The target is the cation tolerance protein CutA.

Target sequence: MTMLFILTMVPKGKSDELSRKIVEEKLAGCSLIVNLQDSKFFWEGKLTHEKEDLIIFKTLEKNSEKIFKRIKELHPYETPFIGQIKLDKTNTEYENWLREVIG

Starting binder: NLSPELVARIARIIGAELFDADEVKVTSDAEEDGDDIIVRAVAVVTKGDDVTTLHMHFRAPKNGPRRK

Folding the sequences together gives this model.
């Protein structure tokens, strides 16, 4: 059973509710929120920028489908960015803690 | 917008925040799949003698997100 990071980006100020619900529902053991200074992107040929937060959920591979579905339901964007990161190794003690928290 | 550059930035953030890394080396590849862009990356995160490899897979719409 492998530890997995699931990531998404939300507008600044929208990360607390999403991250809290995911952790409360035990889909992830914890979350890390990283404020991005500027998020720049093109929309309809115009440079648009918005302040965004990156949310990193630490979870288990068994939850990947559930957490993806739930993030899409809760996300302020209709078509959100969601990513996953697999690690080739992790700390065994941390994985055991994560298993206990998630159940 | 999802891009190899964004994925590399995310890898460096993870290296710094979660691994206190000395070095993060990122190799990435992007491709289109219909209306989506896919970025796959391998990030090698080094802290002293510890080396951790991150296998990253990201998908997003090419035209960016829409609010609900």

All structures and binding effects here are computed predictions, so experiments might show something different.

Step 1. The binder's last residue, Lys68, lies against target Pro76, Tyr77 and Glu78. It hydrogen-bonds to the backbone of target Lys72, Glu73 and His75, and pairs its own backbone with Pro76. How would you describe the impact of K68Y on binding?

Prediction: Negative, most likely. Tyrosine still rests against Pro76, Tyr77 and Glu78, but the hydrogen bonds disappear. Lysine's flexible, positively charged tip probably suits the backbone carbonyls at the end of this target helix in a way a rigid ring cannot. The starting design remains the running best.

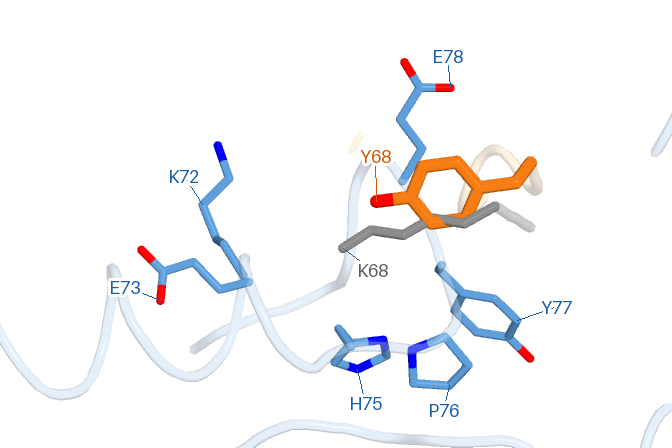
K68Y beside target Lys72, Glu73 and His75 through Glu78, with the old side chain gray, the new one orange and target residues blue. Throughout, dashed lines are the polar contacts of just the one model drawn; a bond that most other predictions lack is treated as absent in the text.

Step 2. At the binder's other end, Asn1 touches target Phe41. Does the N1L variant bind better or worse than the running best?

Prediction: Neither, it is about the same. Leucine only grazes Phe41, and the salt bridge from binder Arg67 to target Glu50 drops out. A chain end may be too mobile to profit from a greasier side chain. Asn1 stays.

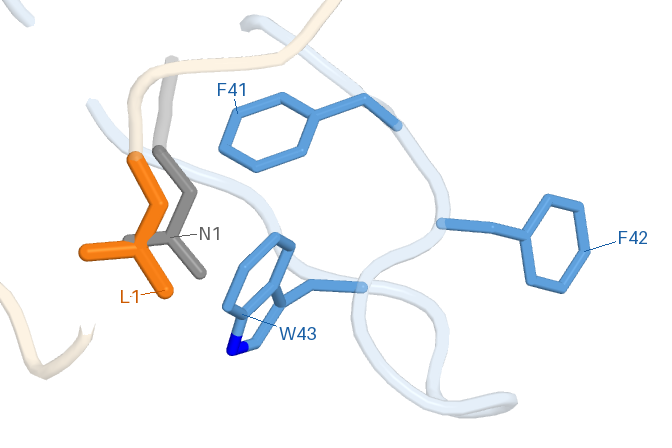
N1L with target Phe41, Phe42 and Trp43.

Step 3. In the binder's third strand, Met56 contacts target Ile85, while Phe58 covers target Phe81, Gly83 and Ile85. After M56I and F58V, how well does this binder bind?

Prediction: Probably far less well than before. Binder Ile56 keeps its contact with Ile85, but Val58 reaches only Phe81 and Gly83. In the binder's helix, Ile10 gains target Leu7 and Ile14 gains target Ile56. Shorter, branched side chains may fill this hydrophobic surface poorly, though the loss cannot be assigned to either mutation alone. Both are dropped.

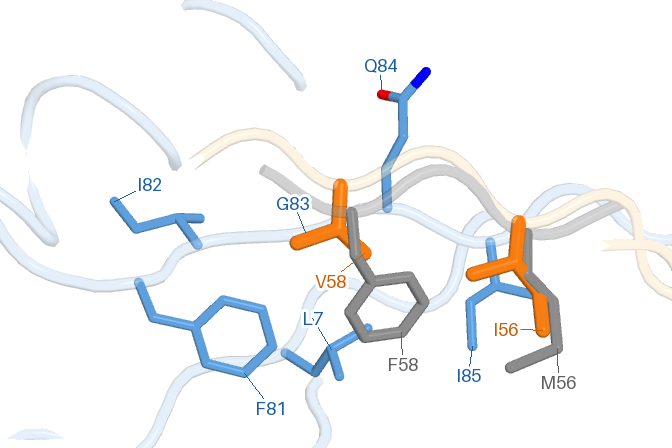
M56I and F58V with target Leu7 and Phe81 through Ile85.

Step 4. Binder His55, in the same strand, pairs backbone to backbone with target Lys86. Is the H55L variant better, worse or the same as the running best?

Prediction: The same. Leucine keeps the pairing, which uses main-chain atoms and seems to ask little of the side chain. His55 is retained.

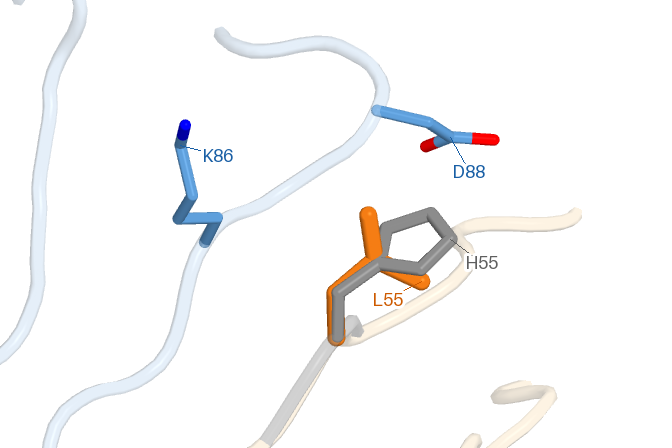
H55L with target Lys86 and Asp88.

Step 5. Binder Phe58 spans target Phe81, Gly83 and Ile85, and binder Lys68 hydrogen-bonds to the target backbone around Lys72 to Pro76. How do F58V and K68L together change binding?

Prediction: They erode it. Val58 again falls short of Ile85, and Leu68 merely touches Pro76, with no hydrogen bonds. The binder also loses Arg67's salt bridge to target Glu50, although Ile14 gains target Ile56 and Arg59 pairs with the backbone of target Ile82. The result fits a need for bulk at 58 and a charged donor at 68, without separating the two. Neither mutation is kept.

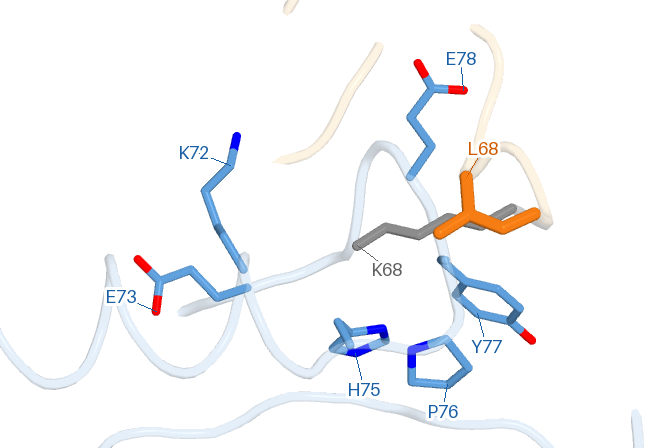
K68L with target Lys72, Glu73 and His75 through Glu78.

Step 6. Leu54, in the binder's third strand, nestles against target Ile85 and Leu87. What is the impact of L54I on binding?

Prediction: Strongly negative, most likely. The model no longer places the binder with confidence, so there are no new contacts to interpret. Isoleucine matches leucine in size but branches closer to the backbone, which may spoil the fit against the target or within the binder. Leu54 stays.

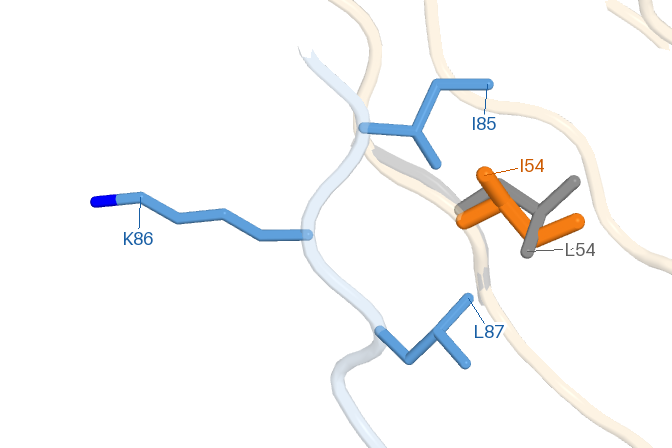
L54I with target Ile85, Lys86 and Leu87.

Step 7. Ile14, in the binder's helix, rests on target Phe5. Does the I14V variant bind better or worse than the running best?

Prediction: Better; binding improves. Valine keeps the Phe5 contact with one carbon fewer. The contacts do not explain the gain, though a smaller side chain might let the helix settle more comfortably. The I14V variant becomes the running best.

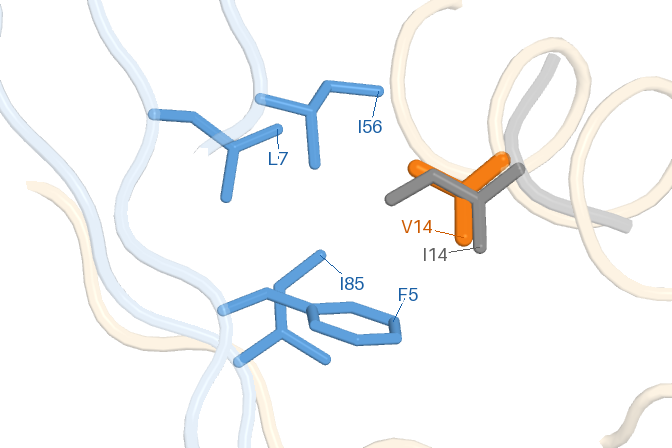
I14V with target Phe5, Leu7, Ile56 and Ile85.

Step 8. In the running best, binder Ile10 contacts target Phe81, and binder Leu18 reaches target Phe5, Leu32 and Lys58. After I10V and L18S, how well does this binder bind?

Prediction: Probably less well than before. Val10 touches target Leu54 instead of Phe81, and Ser18 retains only Phe5. Both mutations remove hydrophobic bulk from the helix's binding face, so either could be responsible. Both are discarded.

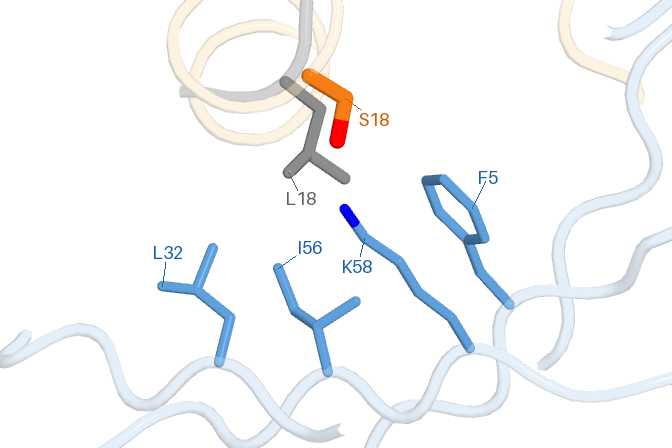
L18S with target Phe5, Leu32, Ile56 and Lys58.

Step 9. Binder Leu18 still lies against target Phe5, Leu32 and Lys58. Is the L18V variant better, worse or the same as the running best?

Prediction: Worse. Valine holds on to Phe5 but loses Leu32 and Lys58, and a new hydrogen bond from binder Arg9 to the backbone of target Asp38 does not make up the difference. Leucine's longer reach appears useful here. The running best is unchanged.

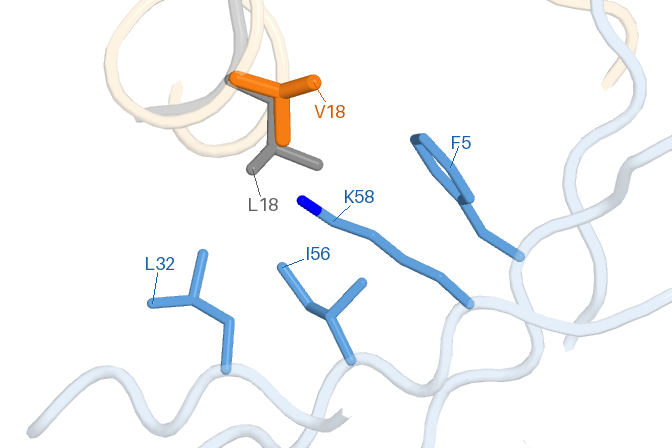
L18V with target Phe5, Leu32, Ile56 and Lys58.

Step 10. Near the start of the binder's helix, Leu6 touches target Met9, while Leu18 contacts target Phe5, Leu32 and Lys58. How do L6R and L18V together change binding?

Prediction: They boost it. Arg6 forms a salt bridge with target Glu52, and Val18 again keeps only Phe5. Binder Ile10, Val14 and Glu17 gain target Met9, Ile85 and Val34, respectively, while binder Leu2 loses Phe81 and Phe58 loses Ile85. Since L18V alone is unfavorable on the same background, the gain points to L6R, probably through its charge pairing at the edge of the hydrophobic patch. Both mutations join I14V in the running best.

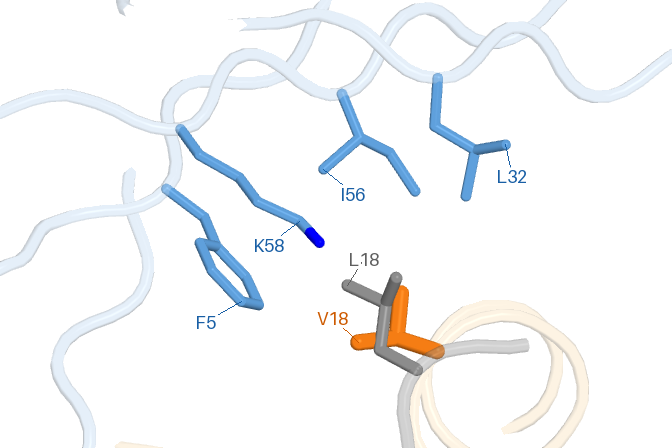
L18V with target Phe5, Leu32, Ile56 and Lys58.

Step 11. Arg40, in the binder's second strand, has no lasting contact with the target. How would you describe the impact of R40T on binding?

Prediction: Negligible, most likely. Threonine makes no lasting contact either, which suggests that the charge here matters little to the interface. Arg40 remains.

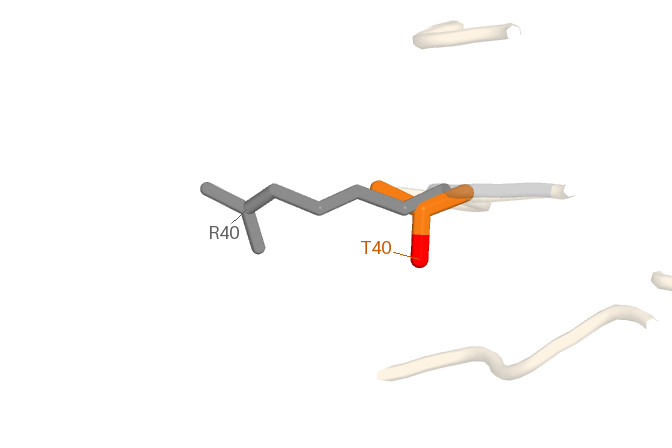
R40T, with no target residue near enough to be drawn.

Step 12. Binder Ala60, in the third strand, touches target Phe81. In the binder's tail, the backbone of Arg66 pairs with target Glu78 and hydrogen-bonds to target Thr79. Does the variant with A60V and R66A bind better or worse than the running best?

Prediction: Much worse; binding drops sharply. Val60 still meets Phe81 and Ala66 still pairs with Glu78, but the Thr79 bond is gone. Binder Ile10 also loses target Met9, Phe58 loses target Leu7, and Arg59 loses its backbone pairing with target Ile82. Valine may crowd the strand out of position, or alanine may alter the tail; this step cannot tell which. Neither is carried forward.

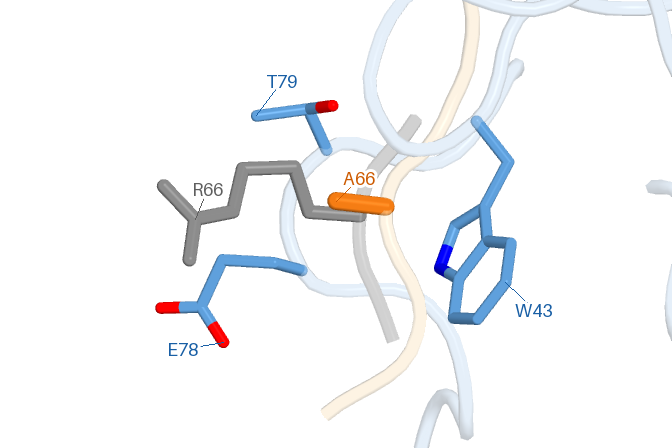
R66A with target Trp43, Glu78 and Thr79.

Step 13. Ala41, in the binder's second strand, makes no persistent contact with the target. After A41G, how well does this binder bind?

Prediction: Probably better than before. Glycine has no persistent target contact either, but binder Leu2 regains target Phe81, and binder Phe58 trades target Leu7 for Ile85. The effect seems indirect: removing a methyl group may let the binder's own side chains rearrange. A41G is added to the running best.

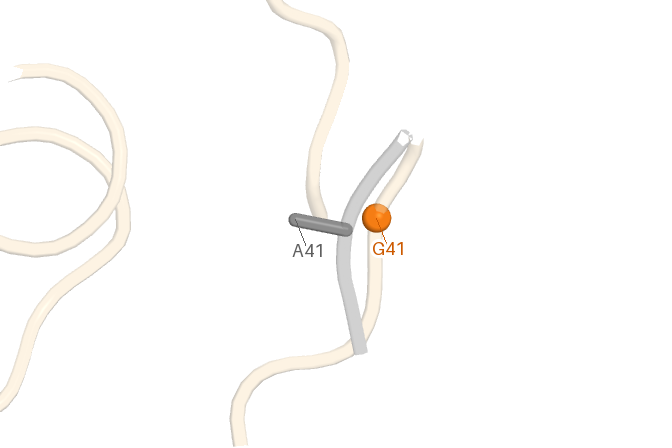
A41G, with no target residue near enough to be drawn.

Step 14. Ile10, in the binder's helix, sits against target Met9 and Phe81. Is the I10K variant better, worse or the same as the running best?

Prediction: Far worse. No reliable bound arrangement emerges. Lysine would put a charge among nonpolar side chains, and the cost of stripping away its water is a likely reason. Ile10 stays.

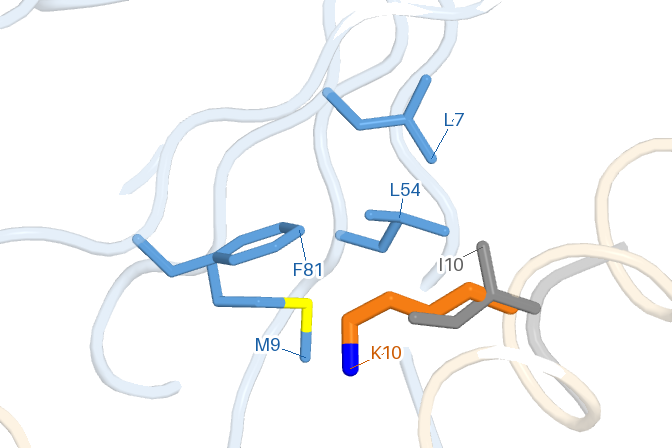
I10K with target Leu7, Met9, Leu54 and Phe81.

Step 15. In the running best, binder Asn1 has no stable contact with the target. How does N1G change binding?

Prediction: It leaves binding about as it is. Glycine only brushes target Lys40. As with leucine at this position, the chain end seems to contribute little, and Asn1 is kept.

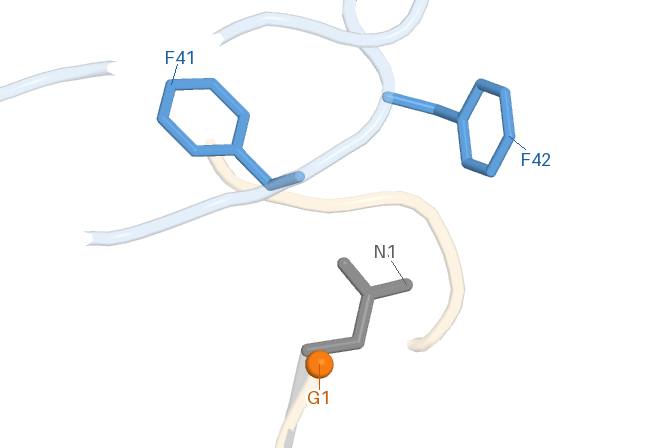
N1G with target Phe41 and Phe42.

Step 16. His57, in the binder's third strand, shares backbone hydrogen bonding with target Gln84. What is the impact of H57N on binding?

Prediction: Negligible, most likely. Asparagine preserves the pairing, so here too the main chain appears to do the work. His57 stays.

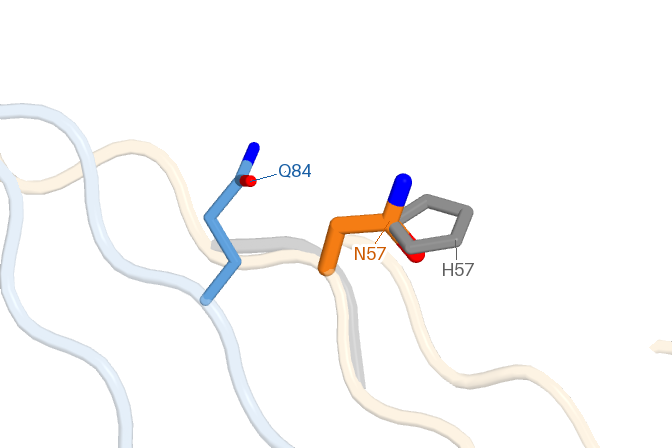
H57N with target Gln84.

The best design overall is the one from step 13, carrying L6R, I14V, L18V and A41G. It is predicted to bind far better than the starting design, with a confidently modelled interface.

Final binder: NLSPERVARIARIVGAEVFDADEVKVTSDAEEDGDDIIVRGVAVVTKGDDVTTLHMHFRAPKNGPRRK

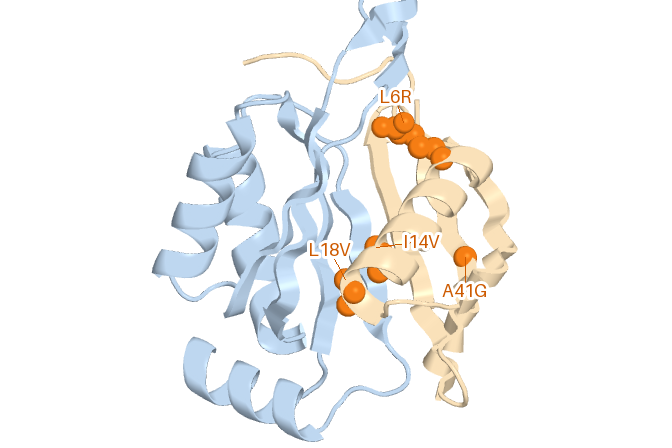
The whole final complex, with the target pale blue, the binder pale orange and the side chains that differ from the start as orange spheres.

Against CutA, the predictions favor a binder strand that pairs along target Ile82, Gln84, Lys86 and Asp88, using binder positions 59, 57, 55 and 53. Positions 55 and 57 tolerate the substitutions tried. The intervening side chains seem more demanding: leucine at 54 and methionine at 56 meet target Ile85, phenylalanine at 58 covers Phe81, Gly83 and Ile85, and alanine at 60 touches Phe81. Every variant placing valine or isoleucine at these positions is predicted to bind less well, though only L54I is tested alone.

On the binder's helix, the predictions favor a hydrophobic residue at 10 against target Met9 and Phe81, a compact valine at 14 against Phe5, and arginine at 6 to pair with Glu52. Valine at 18 comes along with Arg6, but leucine does better in the direct comparison. In the tail, Arg67 pairs with target Glu50, and lysine is favored at 68 for bonding to the backbone of Lys72, Glu73 and His75. Glycine at binder position 41 appears to help from outside the interface, while the changes at 1 and 40 matter little. The predictions argue against a charge at 10, branching near the backbone at 54, and replacing the amino group at 68 with a ring or a hydrocarbon.